# Side-chain changes at an antibody interface with CmtR

The target was CmtR, a helix-turn-helix transcriptional regulator from Micrococcales. The site spanned several helices and adjoining strands, where small hydrophobic residues lay among charged ones.

Target sequence: MTTGTLVPVFAALGDETRWSILAALGEGDASASALAGRLPVTRQAIMKHLAVLQEVGLVESERVGREVRYRVIGAQLSDAARRLDAIGAEWDRRLAAIKQIAEGL

Starting antibody Fv: VH: EVQLVQSGAEVKKPGASVKVSCKASGYINIYQYMHWVRQAPGQGLEWIGGIRPYNGKTYYRRKFQGRVTMTADTSTSTVYMELSSLRSEDTAVYYCARLSGLPVGGLPPKSYWGQGTLVTVSS VL: DVQVTQSPSSLSASVGDRVTITCRSSQSLEYSDGMISLSWYLHKPGKAPQLLIYDVSSRASGVPDRFSGSGSGTDFTLTISSLQPEDFATYYCLQYWIHTYTFGQGTKVEIK

Co-folded model of the target and the binder:
Amino acid sequence: MTTGTLVPVFAALGDETRWSILAALGEGDASASALAGRLPVTRQAIMKHLAVLQEVGLVESERVGREVRYRVIGAQLSDAARRLDAIGAEWDRRLAAIKQIAEGL
Amino acid sequence: EVQLVQSGAEVKKPGASVKVSCKASGYINIYQYMHWVRQAPGQGLEWIGGIRPYNGKTYYRRKFQGRVTMTADTSTSTVYMELSSLRSEDTAVYYCARLSGLPVGGLPPKSYWGQGTLVTVSS
Amino acid sequence: DVQVTQSPSSLSASVGDRVTITCRSSQSLEYSDGMISLSWYLHKPGKAPQLLIYDVSSRASGVPDRFSGSGSGTDFTLTISSLQPEDFATYYCLQYWIHTYTFGQGTKVEIK
Repeated sequence: MTTGTLVPVFAALGDETRWSILAALGEGDASASALAGRLPVTRQAIMKHLAVLQEVGLVESERVGREVRYRVIGAQLSDAARRLDAIGAEWDRRLAAIKQIAEGL
Repeated sequence: EVQLVQSGAEVKKPGASVKVSCKASGYINIYQYMHWVRQAPGQGLEWIGGIRPYNGKTYYRRKFQGRVTMTADTSTSTVYMELSSLRSEDTAVYYCARLSGLPVGGLPPKSYWGQGTLVTVSS
Repeated sequence: DVQVTQSPSSLSASVGDRVTITCRSSQSLEYSDGMISLSWYLHKPGKAPQLLIYDVSSRASGVPDRFSGSGSGTDFTLTISSLQPEDFATYYCLQYWIHTYTFGQGTKVEIK
């Protein structure tokens, strides 16, 4: 249910360049041109990565004067992290139950 | 799977306002935009605008700015579009839609459309 | 706002015909302001629009391979290689340009 909704978000996160972009945006909102000055990636590649991140709701953009600036939607990242944590906690409970069965508890 | 269910048909007089609702019957990503599109009789599809439910951010097509207001209620998974100062040329079927044009991680995009809401503006 | 123009606005064709529809946008590719993406939709009266082609040339799930898309820059093409009875409909290109979507005027494909 909620896990299926997360698949596009995690697919978008599954790229080293997109992680580098997110890290850079975590230091401050930036344009594609500004990111190209900081990362070893062409501006066109950065714009394609930003479009993917925006499509899934990990970044948003706004026109500021003549440029487009991007920022991370931190709430989406926090929601994704909480959902992963819940999955991990459920498996910890299952593993604890399996251990009890194996030990004759 | 998400279904978008819209409010029922409306008949309005010129100068009135109409508010159409669109409710998602499953989980939707509130960080993505929900869009509104209309089709007047004998005309093509026309994008009106979109709203990001998470923070209420909106973008409207220029010709609707000043007449359209989109709102969202994330607790009920519902978005709304209100069109004011109605004219006869606003008679149309109004759709809410989750538009998508990009693959993510090799997955083809999914788009979802409501069933449409007929708004008739007649004197 | 970006403007897109489809051509032709309508056409008559027979089952088995090859059909070509073009879409031209008013805006060239400018990556400094964001990404341009182009899709093709099929729409029949009384039904919701159906996505056919996304990202210029990729077929959506369940779309037959007789549908193909191509193009670059400001000029894009939808081709139906062998028209079938279910293909008589109105076709739209849809272009994304930073926060906005623009539909072409539509191309009505009618039976001859």

All complexes were modelled and all binding outcomes computed from them; nothing was measured. Numbering is sequential along each chain and follows no antibody scheme.

Initially, heavy-chain CDR-H1 lay against target Val56, Gly57 and the helix carrying Asp79, while CDR-H2 met target Glu60 and Ile73. CDR-H3 reached target Glu55 and a hydrophobic patch around Pro8 and Val52. The light chain contacted target Ala51, Gln54, Ser61 and Val68. Each step began from the best design so far, called the parent sequence.

## 1. Heavy-chain Asn55→Asp + heavy-chain Lys57→Val + light-chain Ser32→Asn

In CDR-H2, Asn55 hydrogen-bonded to target Glu60, and Lys57 grazed target Ser61 and Glu62. In CDR-L1, Ser32 brushed target Arg43 and Met47. Relative to the parent sequence, predicted binding deteriorated sharply, and the set was discarded. No reliable pose emerged. Aspartate may have repelled Glu60, but its effect was not isolated.

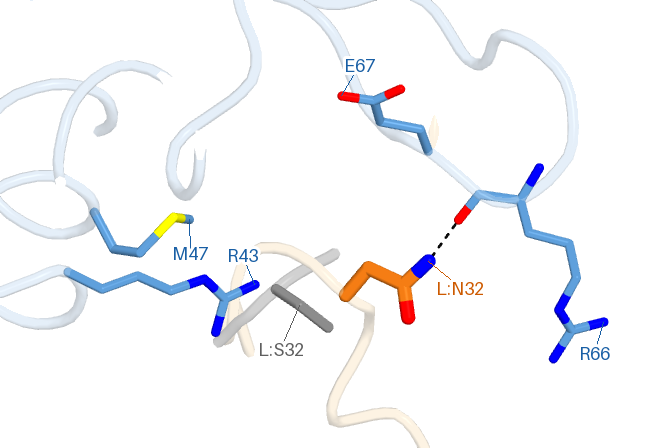
Light-chain Ser32→Asn, with the old side chain gray, the new one orange, and target Arg43, Met47, Arg66 and Glu67 blue. Each close-up shows one of several predicted models, with close polar atoms joined by dashes; the text follows the consensus of the predictions, so the two can differ.

## 2. Heavy-chain Gly101→Met

Gly101, in CDR-H3, made only glancing contact with target Glu55. Applied to this binder, the change was predicted to benefit binding, and it was kept. Met101 hydrogen-bonded to Glu55 through its backbone, although heavy-chain Tyr54 lost contact with target Ala75 and heavy-chain Asn55 lost its bond to target Glu60. Replacing flexible glycine may have steadied the loop in a suitable conformation.

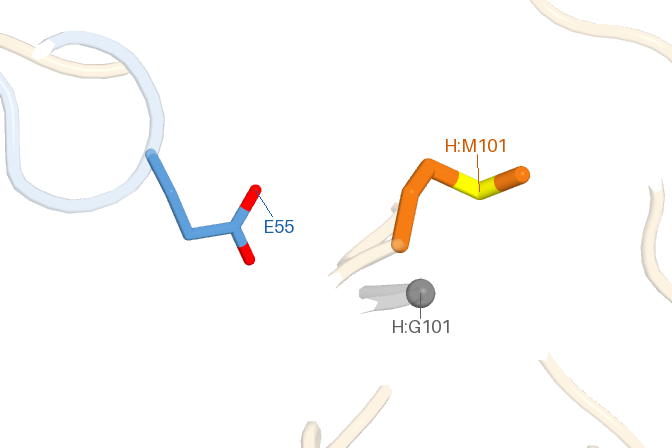
Heavy-chain Gly101→Met beside target Glu55.

## 3. Heavy-chain Gly105→Glu

Further along CDR-H3, Gly105 just reached target Ala11. Glutamate appeared detrimental to modelled binding and was dropped. It formed a salt bridge with target Arg18 but also lay close to target Asp15, and heavy-chain Val104 lost its packing against target Glu55. Repulsion between the acids probably outweighed the new ion pair.

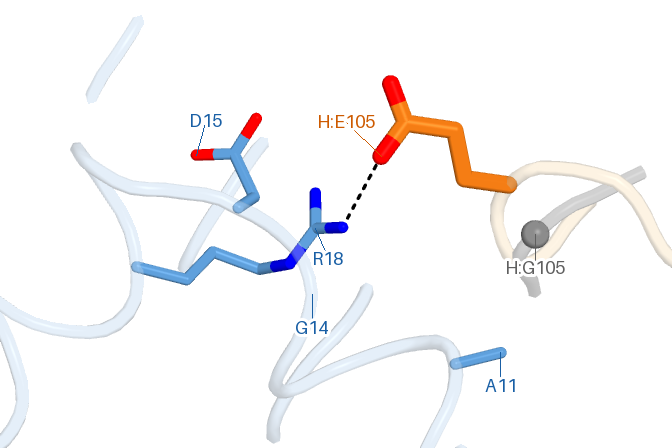
Heavy-chain Gly105→Glu with target Ala11, Gly14, Asp15 and Arg18.

## 4. Light-chain Tyr31→Ile

This CDR-L1 tyrosine had no persistent target contact. With the parent sequence as the baseline, the change left predicted affinity about level and was not adopted. Isoleucine likewise found no partner. Elsewhere, CDR-H2 gained contacts while CDR-H3 and light-chain Met35 lost some, shifts that may have cancelled out.

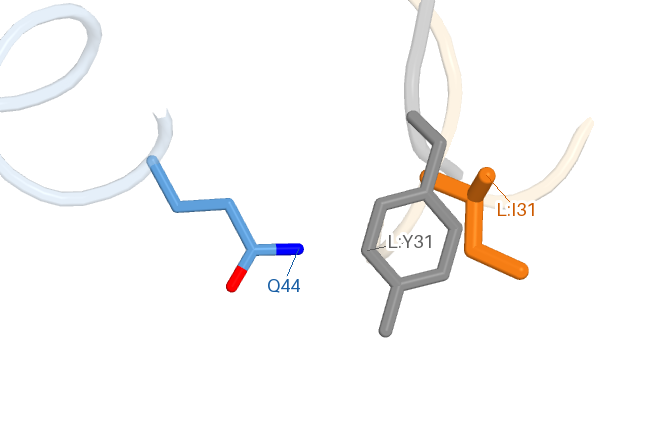
Light-chain Tyr31→Ile with target Gln44.

## 5. Heavy-chain Tyr33→Arg + heavy-chain Leu99→Ile + light-chain Ile98→Gly

Neither Tyr33 in CDR-H1 nor Leu99 in CDR-H3 consistently touched the target, whereas Ile98 in CDR-L3 rested against target Val68. Taken together, the changes appeared to disfavor computed binding strongly and were rejected. The model could not place the antibody with confidence. Lost packing or disturbed loop support could have been responsible; this step did not distinguish them.

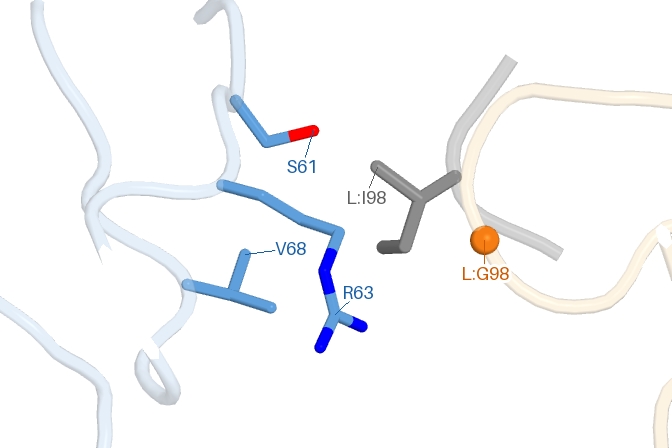
Light-chain Ile98→Gly, with the variant laid onto the earlier design's pose, near target Ser61, Arg63 and Val68.

## 6. Heavy-chain Gln32→Arg

Gln32, in CDR-H1, hydrogen-bonded to the backbone of target Glu55 and lay against target Val56. The model suggested that the change left affinity higher than before, and it was carried forward. Arginine preserved those interactions and added a salt bridge to Glu55, while heavy-chain Tyr54 regained target Ala75. The gain probably came from a long, positively charged side chain able to engage the glutamate's backbone and carboxylate together.

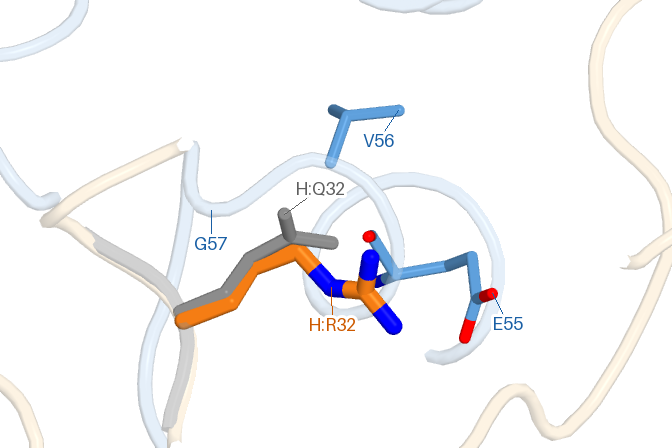
Heavy-chain Gln32→Arg with target Glu55, Val56 and Gly57.

## 7. Light-chain Tyr96→Arg

Tyr96, in CDR-L3, formed a hydrogen bond with target Gln54. Relative to the parent sequence, predicted binding deteriorated, so tyrosine stayed. Arginine made no lasting contact, and neighboring light-chain Trp97 lost its packing against target Arg63. Heavy-chain gains at target Gln76 and Val7 apparently did not compensate. The rigid ring may have positioned a hydrogen-bonding group in a way that flexible arginine could not.

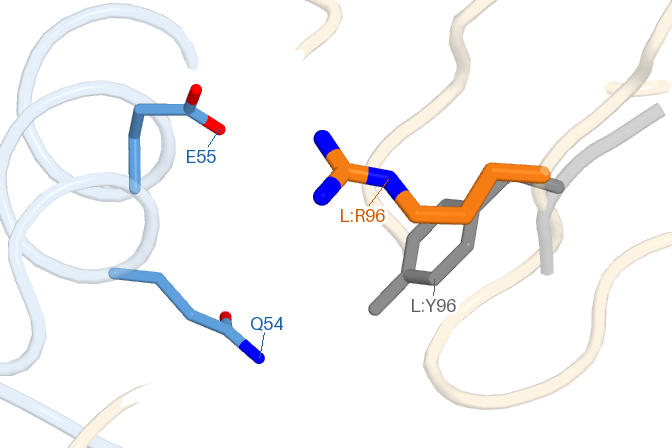
Light-chain Tyr96→Arg near target Gln54 and Glu55.

## 8. Heavy-chain Leu107→Val

Leu107, in CDR-H3, leaned on target Pro8. Applied to this binder, the change was predicted to be roughly neutral for binding, and leucine was retained. The shorter valine no longer touched the target consistently, suggesting that this contact contributed little.

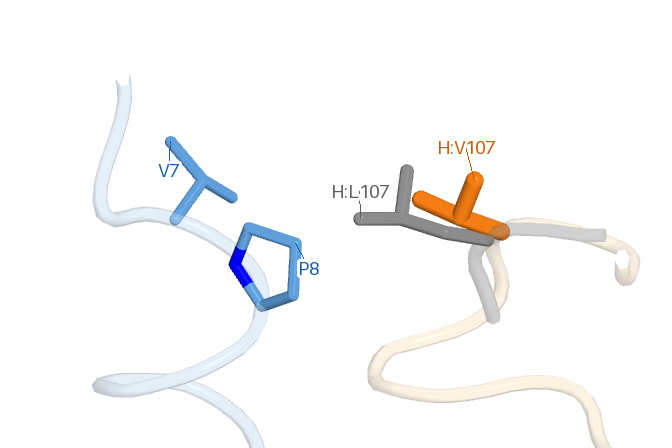
Heavy-chain Leu107→Val beside target Val7 and Pro8.

## 9. Heavy-chain Tyr59→Val + heavy-chain Val104→Thr + light-chain Asp33→Ser

Tyr59 in CDR-H2 skimmed target Ser61 and Glu62, and Asp33 in CDR-L1 contacted target Glu67. Val104 in CDR-H3 nestled among target Pro8, Ala12, Val52, Glu55 and Val56. The combination appeared highly detrimental to predicted binding and was discarded. No dependable complex resulted. Threonine resembles valine in shape, but burying its hydroxyl in a largely nonpolar patch could have been costly. The accompanying changes may also have contributed.

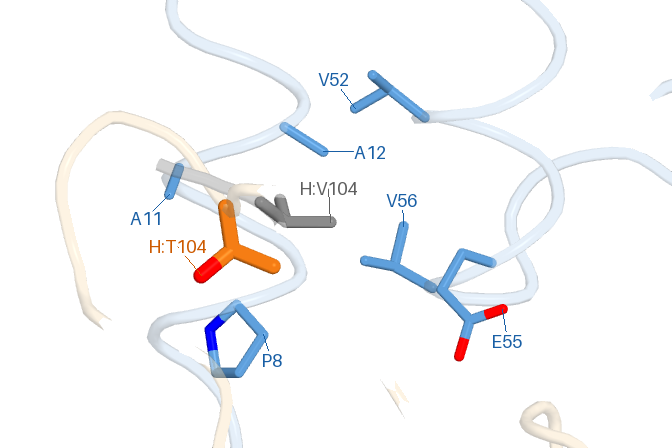
Heavy-chain Val104→Thr among target Pro8, Ala11, Ala12, Val52, Glu55 and Val56.

## 10. Heavy-chain Arg32→His

The CDR-H1 arginine held target Glu55 by a salt bridge and a hydrogen bond to its backbone, and touched target Val56. Against the parent sequence, histidine greatly lowered predicted affinity and was rejected. The binding arrangement became uncertain. Shorter and mostly uncharged at neutral pH, histidine probably supplied neither arginine's charge nor the flexible reach that glutamine had also offered.

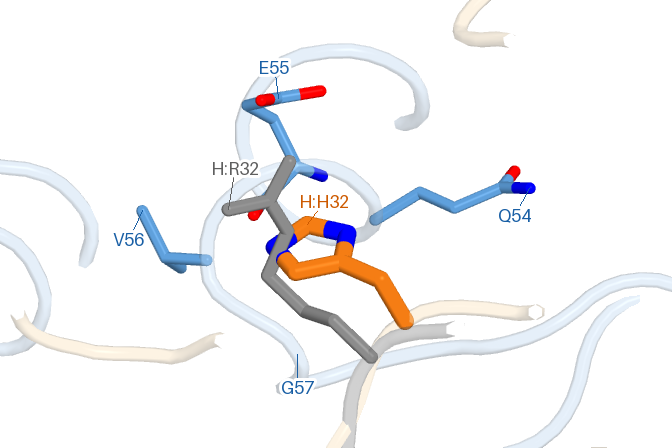
Heavy-chain Arg32→His with target Gln54, Glu55, Val56 and Gly57.

## 11. Light-chain Ile98→Gly

This step isolated a change from step 5, at the CDR-L3 residue resting on target Val68. Taken on its own, it appeared to disfavor modelled binding and was not kept. Glycine lost the contact, consistent with a useful hydrophobic interaction there. The decline was smaller than in step 5, implying that the heavy-chain changes had added to that loss.

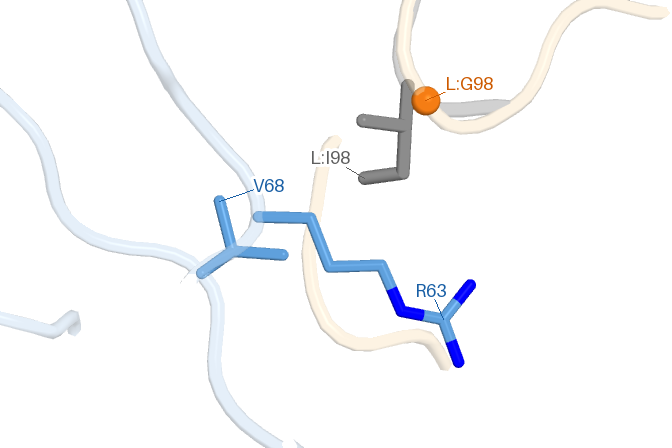
Light-chain Ile98→Gly beside target Arg63 and Val68.

## 12. Heavy-chain Leu102→Val + Pro103→Ala + Leu107→Ile

Within CDR-H3, Leu102 lay against target Ala51 and Glu55, Pro103 had no regular partner, and Leu107 touched target Pro8. The model suggested that the set left affinity higher than before, and all three changes entered the parent sequence. Val102 kept the same partners, Ala103 grazed target Val52, and Ile107 made no stable contact. These contacts did not explain the gain. The loop may have settled more comfortably, but no single change could be credited.

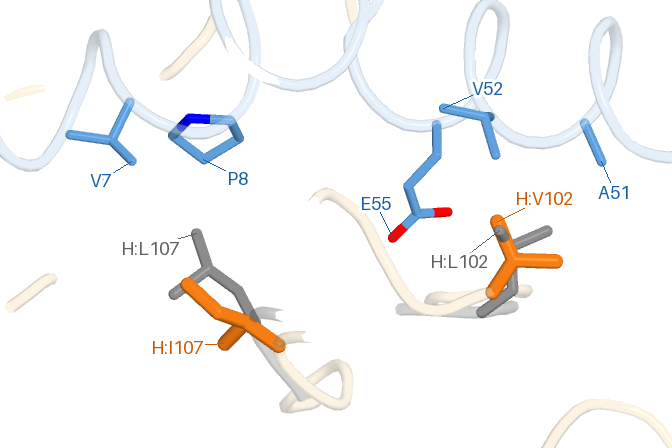
Heavy-chain Leu102→Val + Leu107→Ile with target Val7, Pro8, Ala51, Val52 and Glu55.

## 13. Light-chain Gly34→Arg

Gly34, in CDR-L1, lay at the fringe of target Met47, Val68 and Tyr70. Relative to the parent sequence, predicted binding remained essentially unchanged, and glycine stayed. Arginine packed against Val68 but approached the like charge of target Arg63, so repulsion may have offset the added contact.

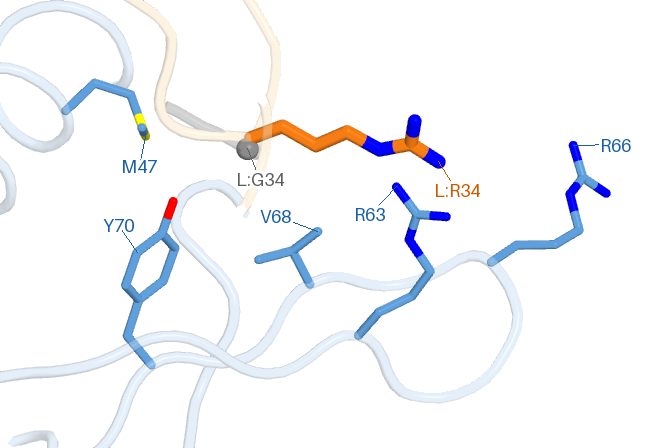
Light-chain Gly34→Arg with target Met47, Arg63, Arg66, Val68 and Tyr70.

## 14. Heavy-chain Tyr31→Ser

This CDR-H1 tyrosine spread across target Gly57, Ile73, Ala75, Gln76 and Asp79, hydrogen-bonding to the last. Applied to this binder, serine was predicted to be detrimental to binding and was dropped. It reached only Gly57 and Gln76. A hydroxyl on so short a side chain apparently could not replace the ring's broad surface or its bond to Asp79.

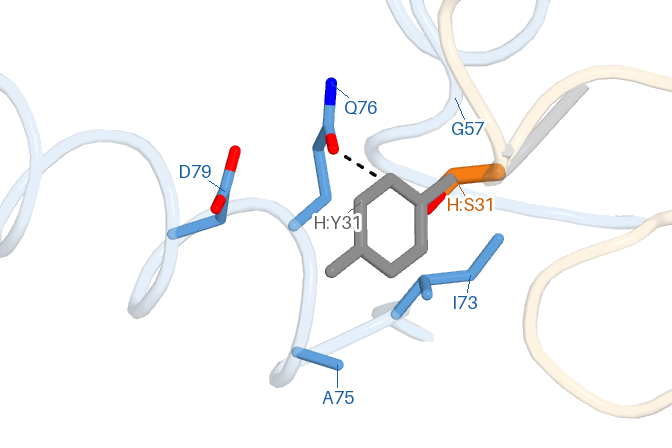
Heavy-chain Tyr31→Ser with target Gly57, Ile73, Ala75, Gln76 and Asp79.

## 15. Heavy-chain Tyr59→Gly

Tyr59, in CDR-H2, made marginal contact with target Ser61 and Glu62. The change appeared inconsequential for computed binding and was not carried forward. Glycine had no persistent partner, suggesting that the ring had added little at this edge of the interface.

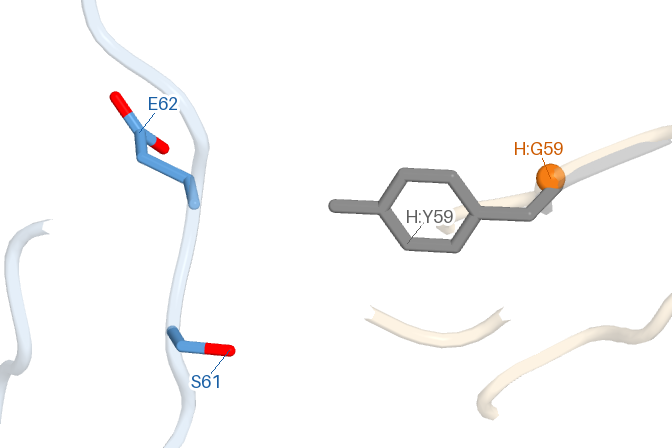
Heavy-chain Tyr59→Gly near target Ser61 and Glu62.

## 16. Heavy-chain Tyr27→Asn + heavy-chain Arg32→Tyr + light-chain Ser32→Phe

In CDR-H1, Tyr27 lay against target Thr5 and Arg83, hydrogen-bonding to the latter, while Arg32 engaged target Glu55 and Val56. The backbone of Ser32 in CDR-L1 bonded to target Arg43. With the parent sequence as the baseline, the set lowered predicted affinity steeply and was rejected.

Heavy-chain Asn27 touched only target Thr2, heavy-chain Tyr32 rested on target Gln54 and Glu55, and light-chain Phe32 brushed target Arg43, Met47 and Arg63. Loss of the hydrogen bonds and salt bridge plausibly explained the decline, though each change's share was unknown.

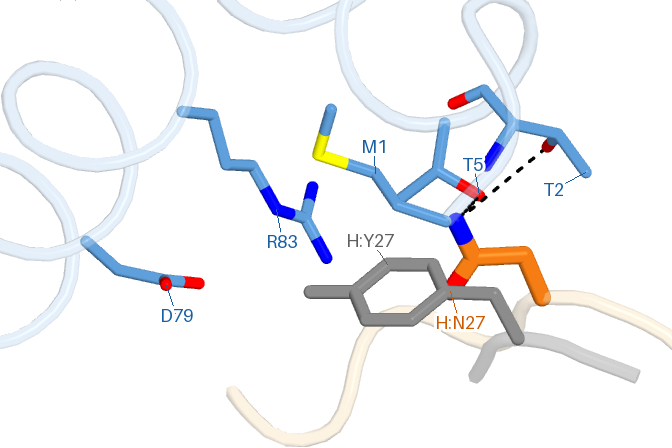
Heavy-chain Tyr27→Asn with target Met1, Thr2, Thr5, Asp79 and Arg83.

## 17. Heavy-chain Tyr31→Ile

Tyr31 in CDR-H1 still covered target Gly57, Ile73, Ala75, Gln76 and Asp79, with a hydrogen bond to Asp79. The model suggested that isoleucine left affinity far lower than before, so tyrosine was retained. Isoleucine packed against Ala75, Gln76 and Asp79 but lost Gly57, Ile73 and the hydrogen bond. Because the smaller serine had cost less, lost bulk alone was an insufficient explanation; a branched, nonpolar side chain may have fitted this partly polar surface poorly.

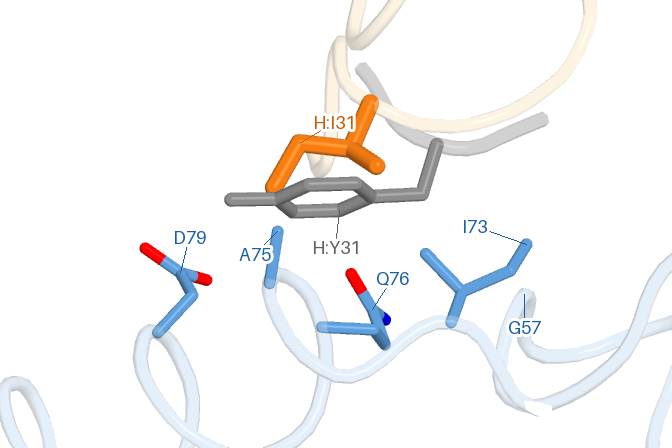
Heavy-chain Tyr31→Ile with target Gly57, Ile73, Ala75, Gln76 and Asp79.

## The resulting design and the target's preferences

The best design arose in step 12 and carried heavy-chain Gln32→Arg + Gly101→Met + Leu102→Val + Pro103→Ala + Leu107→Ile. Its predicted binding was far better than that of the starting antibody, although the interface was modelled with only moderate confidence.

Final sequence: VH: EVQLVQSGAEVKKPGASVKVSCKASGYINIYRYMHWVRQAPGQGLEWIGGIRPYNGKTYYRRKFQGRVTMTADTSTSTVYMELSSLRSEDTAVYYCARLSMVAVGGIPPKSYWGQGTLVTVSS VL: DVQVTQSPSSLSASVGDRVTITCRSSQSLEYSDGMISLSWYLHKPGKAPQLLIYDVSSRASGVPDRFSGSGSGTDFTLTISSLQPEDFATYYCLQYWIHTYTFGQGTKVEIK

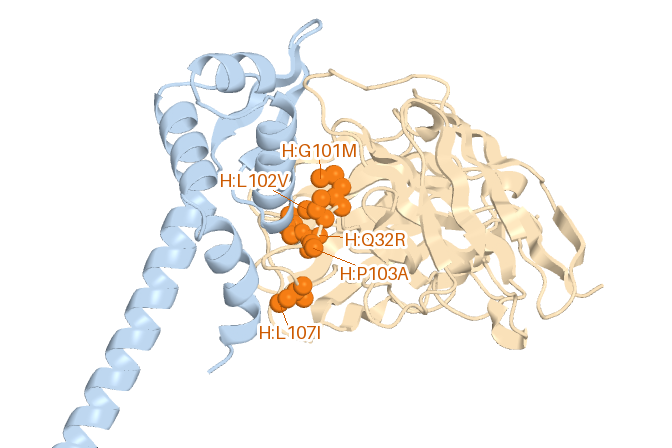
The whole final complex, with the target pale blue, the binder pale orange and side chains that differ from the start as orange spheres.

The predictions favored a binder that surrounded target Glu55, with a salt bridge from heavy-chain Arg32 and hydrogen bonds from heavy-chain Ser100 and the Met101 backbone. They also favored tyrosine at heavy-chain position 31, spanning target Gly57 and Ile73 while bonding to Asp79. On the light chain, they preferred hydrogen-bonding Tyr96 opposite target Gln54 and hydrophobic Ile98 against target Val68.

Heavy-chain Val104 in the nonpolar patch and Tyr27 against target Arg83 also seemed important, but were changed only in combination. The smaller residues at heavy-chain positions 102 and 103 were likewise supported only as part of a set. Salt bridges from heavy-chain Arg52 to target Glu60 and from light-chain Asp33 to target Arg43 featured in the final model without being tested separately.

Heavy-chain positions 59 and 107 and light-chain positions 31 and 34 tolerated the single changes tried. The predictions argued against serine or isoleucine at heavy-chain position 31, histidine at heavy-chain position 32, giving up the CDR-L3 contacts, and placing an acid beside target Asp15, even when it gained a salt bridge.